Biochemist: The target is a bacterial DUF2442 domain-containing protein: MNPRVISVEAIKDHTLKLSFENNETRLFDVSPFLEKGIFKELQDYNYFKRVSVAFGSVEWPHEQDFSNDTLYLLSTSLDS

The starting nanobody, numbered sequentially, is: QVQLVESGGGLVQAGDSLRLSCAASGRFPTNTLIAWFRQAPGKEREFVAAISWDLELTYYADSVRGRFTISKDNAKNTVNLRMNSLKSEDTAIYYCAAIVVMRTKGLGPPNRSSYWGQGTQVTVSS

Structure prediction before any mutation:
Amino acid sequence: MNPRVISVEAIKDHTLKLSFENNETRLFDVSPFLEKGIFKELQDYNYFKRVSVAFGSVEWPHEQDFSNDTLYLLSTSLDS
Amino acid sequence: QVQLVESGGGLVQAGDSLRLSCAASGRFPTNTLIAWFRQAPGKEREFVAAISWDLELTYYADSVRGRFTISKDNAKNTVNLRMNSLKSEDTAIYYCAAIVVMRTKGLGPPNRSSYWGQGTQVTVSS
Repeated sequence: MNPRVISVEAIKDHTLKLSFENNETRLFDVSPFLEKGIFKELQDYNYFKRVSVAFGSVEWPHEQDFSNDTLYLLSTSLDS
Repeated sequence: QVQLVESGGGLVQAGDSLRLSCAASGRFPTNTLIAWFRQAPGKEREFVAAISWDLELTYYADSVRGRFTISKDNAKNTVNLRMNSLKSEDTAIYYCAAIVVMRTKGLGPPNRSSYWGQGTQVTVSS
């Protein structure tokens, strides 16, 4: 099982900074989704920033979300 | 449900091209990406490229952008990864995976949101 998301921060370039329960921090690029279906609303940065943690993953108020596997497997590690 | 089988791996020289195929069976899943990952010995599995079935989008890791091309063949129900200008750093086992994109629209089996093939070895010699 991939680790669960415990915090999320919207940062520049439609990127999410994700903290996972195993102490990893990863960057997930939402840009490829921004022209597709319900994800088009995320193009508005004021709306994009309203992301929150839910169910070990993330969601937005109007029912956009991602699976935990999408977030973990397609993100890149952020060394600190 | 999607069942995945990779093929097309092999031994090639640096600078060569190689084409991997991922055959999917069963239903065509909506709400999924078909992705290639790779894992070299002693390293973590890393993302290579992905394509959505429904959203008409493609993704590439920076290390392969411009060299690798992912595409789908709806008639054969396959996803292909064309790898050009191969480097020794591309040596790895390459895995095909089906990844559920949205948690709330998951169409796969109830107990997981990713499905994996067995892997195919790519070895690039200098």

Structural biologist: All the structures and binding outcomes here are computer predictions, not measurements.

Biochemist: The first trial changes the binder's leucine 55 to tyrosine in CDR2 and isoleucine 99 to aspartate in CDR3. Leu55 touches target Lys36; Ile99 touches target Asp69, Thr70 and Leu73. Is the effect on affinity positive, negative, or null?

Structural biologist: Strongly negative, as predicted. No reliable pose emerges, though Asp99 plausibly clashes in charge with target Asp69. The starting design remains the template, our best so far.

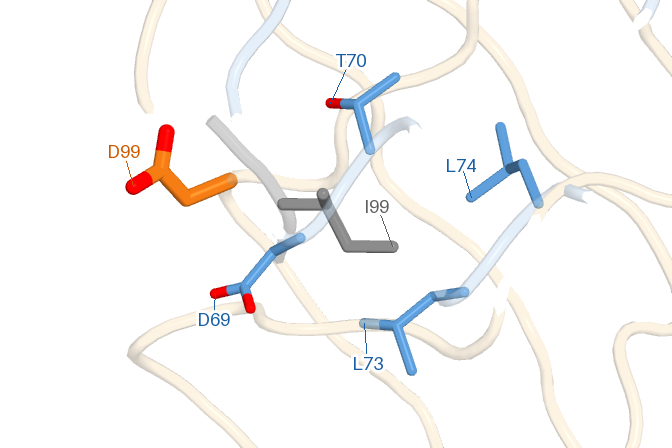
Isoleucine 99 to aspartate, overlaid on the earlier pose near target Asp69 and Leu73, with the old side chain gray, the new orange and target residues blue. Dashes in these pictures mark polar contacts in a single prediction; a bond that most other predictions lack is treated as absent in the text.

Biochemist: In CDR3, Val101 contacts target Phe33, Phe39 and Phe66, and Ser114 hydrogen-bonds to target Asp69. How does valine 101 to phenylalanine with serine 114 to histidine stack up against the template?

Structural biologist: Far behind in predicted binding. Without a dependable pose, I can only suspect that the rings are too bulky.

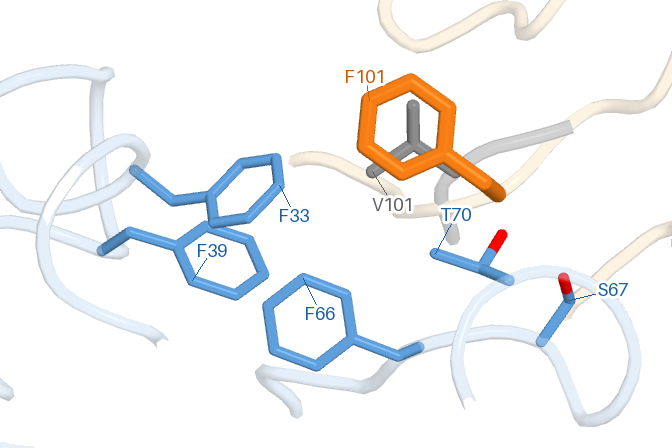
Valine 101 to phenylalanine, near target Phe33, Phe39 and Phe66.

Biochemist: Binder Ser113 also hydrogen-bonds to target Asp69. Would serine 113 to threonine with valine 101 to threonine make a stronger or weaker binder?

Structural biologist: Much weaker, in the prediction. Thr113 keeps that bond, but Thr101 loses target Phe39 and Phe66. A hydroxyl probably suits this aromatic patch poorly.

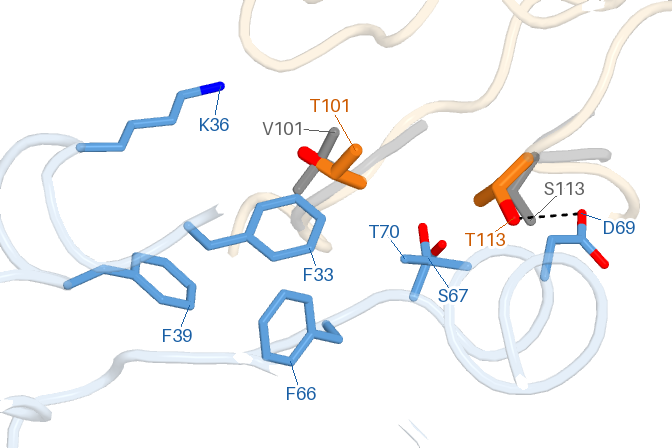
Valine 101 and serine 113 to threonine, near target Phe33, Ser67 and Asp69.

Biochemist: Back at the positions facing target Lys36 and the Asp69 helix: tighter or looser after leucine 55 to tryptophan and isoleucine 99 to leucine?

Structural biologist: Predicted tighter, and both replacements enter the template. Trp55 spans target Phe33, Lys36 and Phe39, while Leu99 shifts to target Leu74. The broad indole may bury more hydrophobic surface, though either replacement could be responsible.

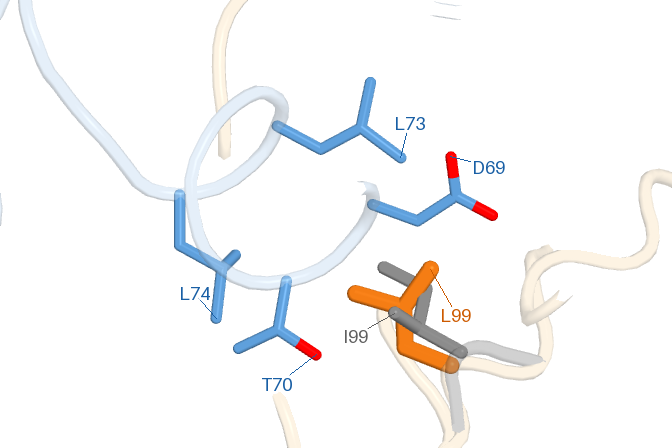
Isoleucine 99 to leucine, near target Asp69, Leu73 and Leu74.

Biochemist: CDR2's Tyr59 now touches target Pro32, and Val101 touches target Phe33 and Phe66. Does tyrosine 59 to methionine with valine 101 to serine disrupt association?

Structural biologist: Yes, modelled association suffers. Met59 keeps its contact and adds target Leu74. Ser101 retains a backbone bond to target Ser67 but leaves both rings, suggesting that nonpolar packing matters there.

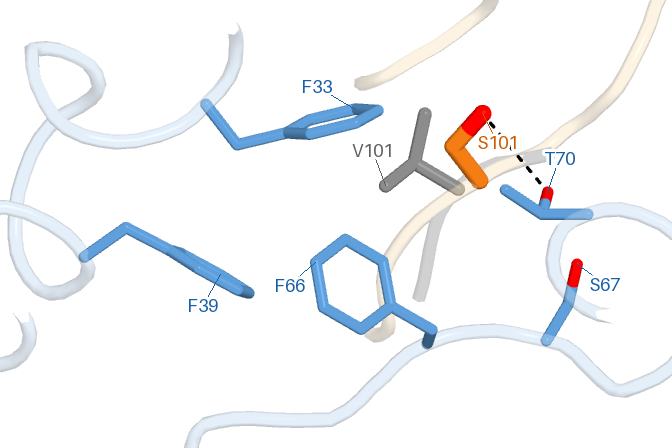
Valine 101 to serine, near target Phe33, Phe66 and Ser67.

Biochemist: Next come leucine 57 to valine, valine 100 to leucine and arginine 103 to aspartate. Leu57 touches target Pro32 and Phe33, and Val100's backbone bonds to target Ser67 and Thr70. Arg103 rests on target Phe55 and salt-bridges target Asp65. Should I worry about binding?

Structural biologist: Yes, it is predicted to worsen. Val57 and Leu100 preserve the old contacts, but Asp103 loses Phe55 and puts negative charge beside Asp65, the likeliest cost.

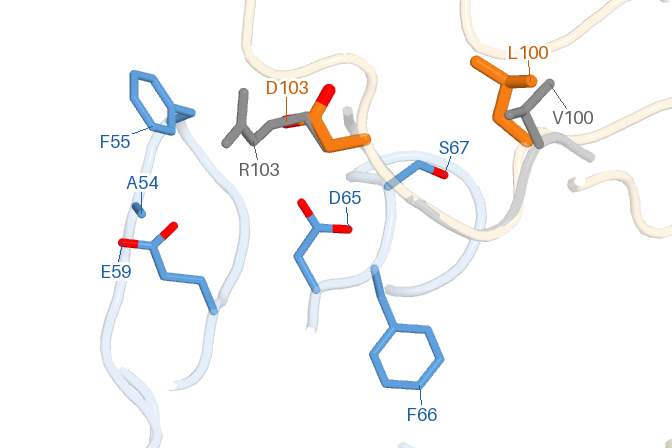
Arginine 103 to aspartate and valine 100 to leucine, near target Phe55, Asp65 and Ser67.

Biochemist: CDR1's Leu33 touches target Phe33, and CDR3's Met102 touches target Ile38, Phe39 and Asp65. What is the effect on affinity of leucine 33 to valine, methionine 102 to glutamine and arginine 103 to serine?

Structural biologist: Negative, as computed. Val33 only grazes the target, and Gln102 loses Ile38. Gln102 and Ser103 both hydrogen-bond to Asp65, which may not repay the lost packing and salt bridge.

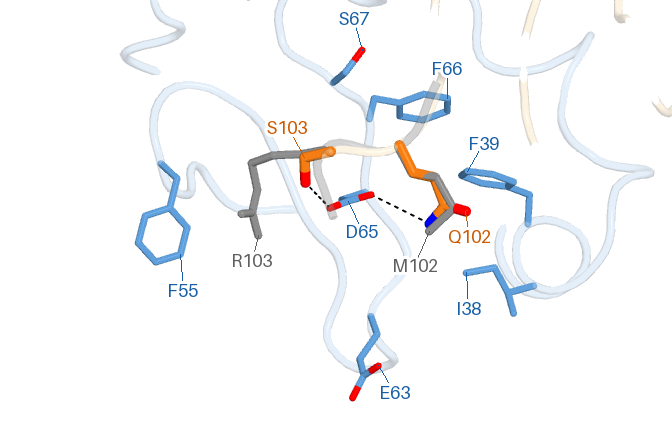
Methionine 102 to glutamine and arginine 103 to serine, near target Ile38, Phe39 and Asp65.

Biochemist: How does a variant with leucine 57 to glutamate, valine 100 to leucine and serine 114 to proline compare with the template? Their target partners include Pro32, Ser67 and Asp69, respectively.

Structural biologist: It falls behind on predicted binding. Leu100 keeps its backbone bonds, but Glu57 and Pro114 hardly reach the target. Proline lacks serine's hydroxyl and amide hydrogen, which probably explains the lost bonds to Asp69.

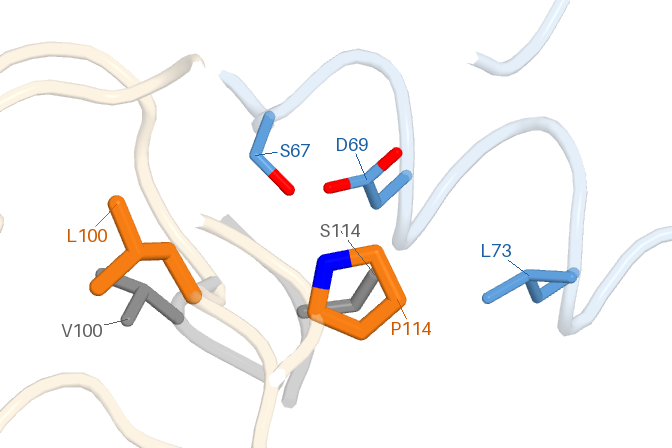
Valine 100 to leucine and serine 114 to proline, near target Ser67, Asp69 and Leu73.

Biochemist: Stronger or weaker with leucine 33 to glutamate, against target Phe33, and arginine 103 to threonine, against target Phe55 and Asp65?

Structural biologist: Much weaker, by prediction. Glu33 gains a salt bridge to target Lys36, while Thr103 only hydrogen-bonds and packs against Asp65, and binder Thr104 loses its bonds there. Removing positive charge and placing a carboxylate against Phe33 may both hurt.

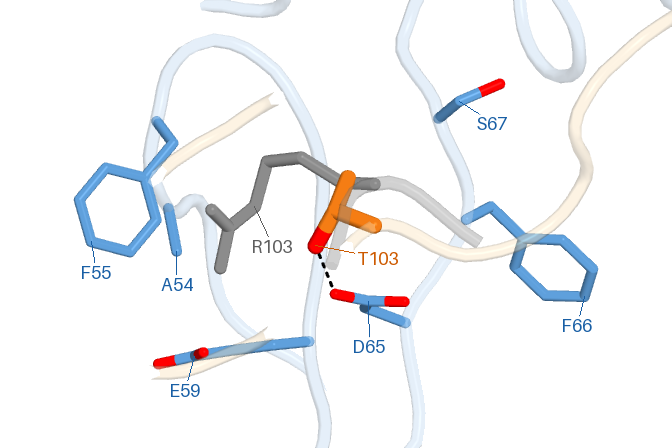
Arginine 103 to threonine, near target Phe55, Glu59 and Asp65.

Biochemist: Binder Ser52 has no steady contact, Leu57 touches target Pro32 and Phe33, and Thr104 hydrogen-bonds to target Asp65. Tighter or looser after serine 52 to leucine, leucine 57 to asparagine and threonine 104 to arginine?

Structural biologist: Tighter in the model, so all three join the template. Leu52 meets Phe33, and Asn57 keeps Pro32. Arg104 salt-bridges target Glu59 and Asp65 and bonds to target Glu63's backbone. Matching that acidic patch probably helps, as may the new packing.

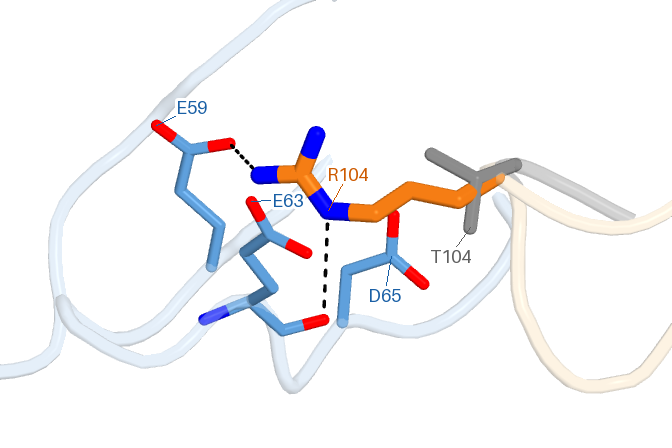
Threonine 104 to arginine, near target Glu59, Glu63 and Asp65.

Biochemist: Binder Asp54 now salt-bridges target Lys36. Does aspartate 54 to serine, with arginine 104 to glutamine at that acidic patch, disrupt association?

Structural biologist: No, predicted association is about the same, and the template stays. Both positions lose their salt bridges but keep hydrogen bonds involving backbone atoms. Those charges therefore seem dispensable, at least with binder Arg103 present.

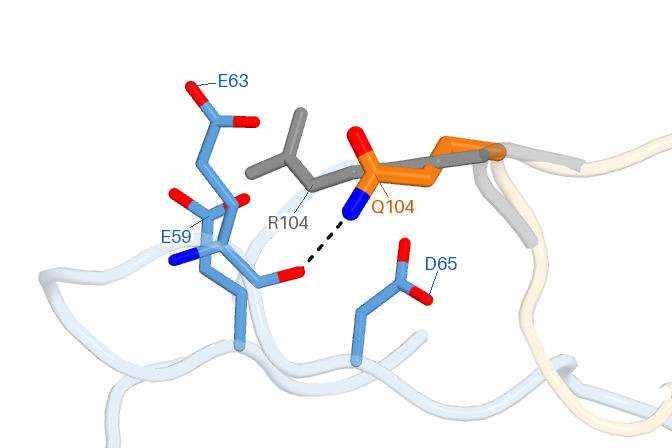
Arginine 104 to glutamine, near target Glu59, Glu63 and Asp65.

Biochemist: Should I worry about tryptophan 55 to glycine, methionine 102 to serine and glycine 108 to arginine? Trp55 covers target Phe33, Lys36 and Phe39, Met102 touches target Ile38 and Phe39, and Gly108 has no lasting contact.

Structural biologist: Yes, binding is expected to worsen sharply. Gly55 merely brushes Lys36, Ser102 trades Ile38 for hydrogen bonds to target Asp65, and Arg108 finds no partner. Lost hydrophobic packing is the likely cause.

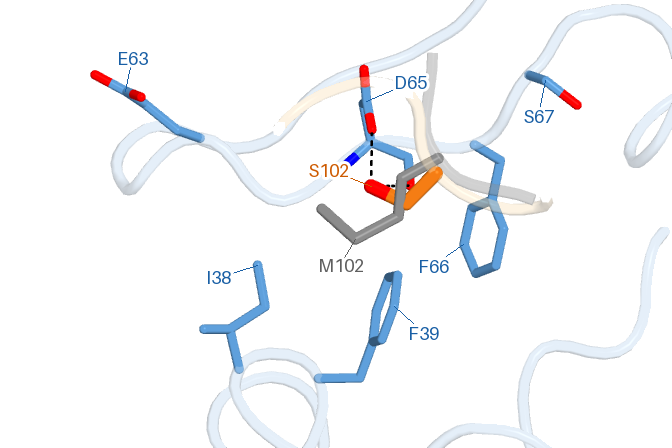
Methionine 102 to serine, near target Ile38, Phe39 and Asp65.

Biochemist: Take methionine 102 to serine again, with valine 101 to isoleucine, against target Phe33 and Phe66, and isoleucine 34 to methionine, a CDR1 position without steady target contact. Positive, negative, or null?

Structural biologist: Negative for computed affinity. Ile101 keeps both rings and Met34 stays off the target. Ser102 bonds to target Asp65 but loses target Ile38 and Phe39, suggesting that this position needs a longer side chain.

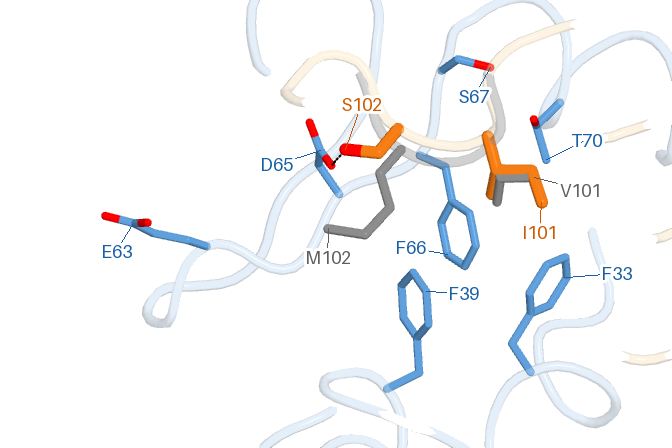
Valine 101 to isoleucine and methionine 102 to serine, near target Phe33, Phe39 and Asp65.

Biochemist: How does valine 100 to aspartate with methionine 102 to lysine stack up? The valine's backbone bonds to target Ser67 and Thr70; the methionine lies against target Ile38 and Phe39.

Structural biologist: Roughly level in predicted binding, so neither is kept. Asp100 preserves the backbone bonds. Lys102 loses Ile38 but still reaches Phe39 and salt-bridges target Asp65, which may compensate.

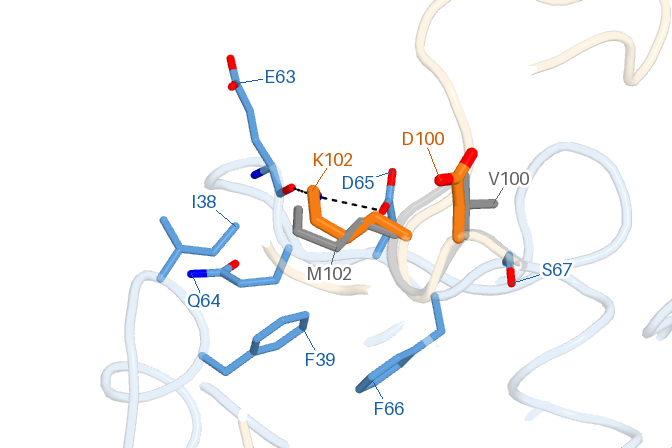
Methionine 102 to lysine and valine 100 to aspartate, near target Phe39, Asp65 and Ser67.

Biochemist: Stronger or weaker with tryptophan 55 to glycine and serine 113 to aspartate? Trp55 covers target Phe33, Lys36 and Phe39, while Ser113 now lacks a steady partner.

Structural biologist: Predicted to be far weaker. Gly55 gives up the aromatic contacts, and Asp113 sits near the like charge of target Asp69. Both trials with Gly55 fare very poorly, implicating the missing indole, although neither isolates it.

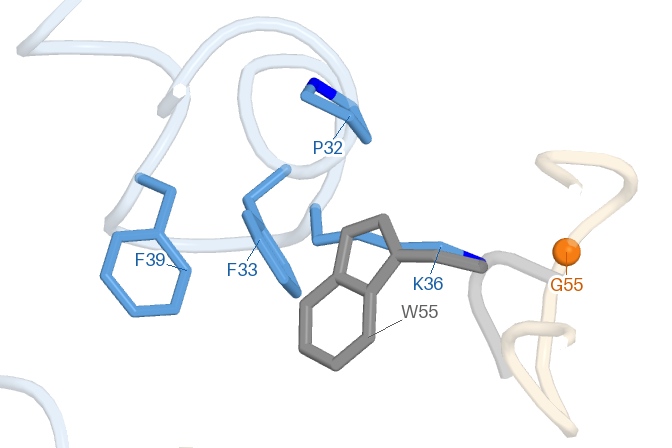
Tryptophan 55 to glycine, near target Phe33, Lys36 and Phe39.

Biochemist: Tighter or looser after valine 101 to isoleucine and lysine 105 to leucine? Val101 meets target Phe33 and Phe66; Lys105 makes no consistent contact.

Structural biologist: Neither, really, by prediction, and the template stands. Ile101 keeps the packing and backbone bonds, and Leu105 stays clear. Isoleucine seems tolerated, which points toward Ser102 in the earlier Ile101 trial.

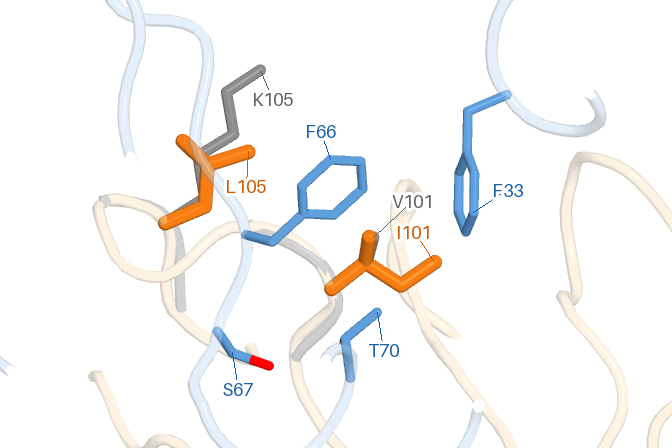
Valine 101 to isoleucine and lysine 105 to leucine, with target Phe33, Phe66 and Ser67.

Biochemist: Which design is best overall?

Structural biologist: The template carrying Leu52, Trp55, Asn57, Leu99 and Arg104, with a confidently modelled interface and far better predicted binding than the start: QVQLVESGGGLVQAGDSLRLSCAASGRFPTNTLIAWFRQAPGKEREFVAAILWDWENTYYADSVRGRFTISKDNAKNTVNLRMNSLKSEDTAIYYCAALVVMRRKGLGPPNRSSYWGQGTQVTVSS

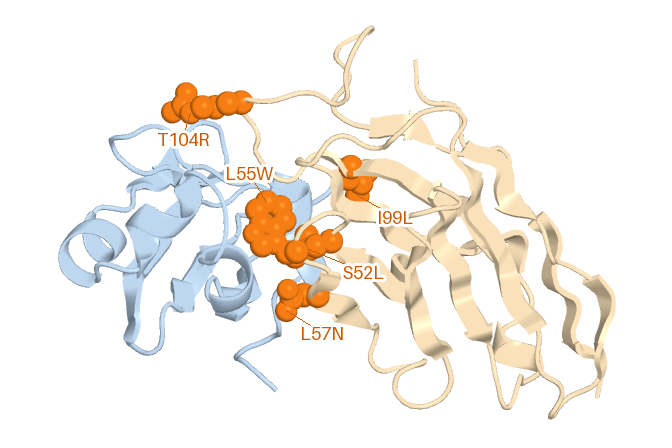
The final complex, with the target pale blue, the binder pale orange and side chains differing from the start as orange spheres.

Biochemist: What does this target want from a binder?

Structural biologist: The predictions favor covering the target's Phe33, Ile38, Phe39 and Phe66, using tryptophan at binder position 55, valine or isoleucine at 101, a long side chain such as methionine or lysine at 102, and perhaps leucine at 52. Facing target Glu59 and Asp65, they favor arginine at 103 and arginine or glutamine at 104. The backbone at 100 and 101 holds target Ser67 and Thr70, leaving some side-chain freedom at 100.

Because replacements come in groups, individual blame is inferred. Still, the predictions argue against glycine at 55, polar or aromatic residues at 101, serine at 102, losing Arg103, and acidic residues at 99, 103 or 113, close to the target's aspartates.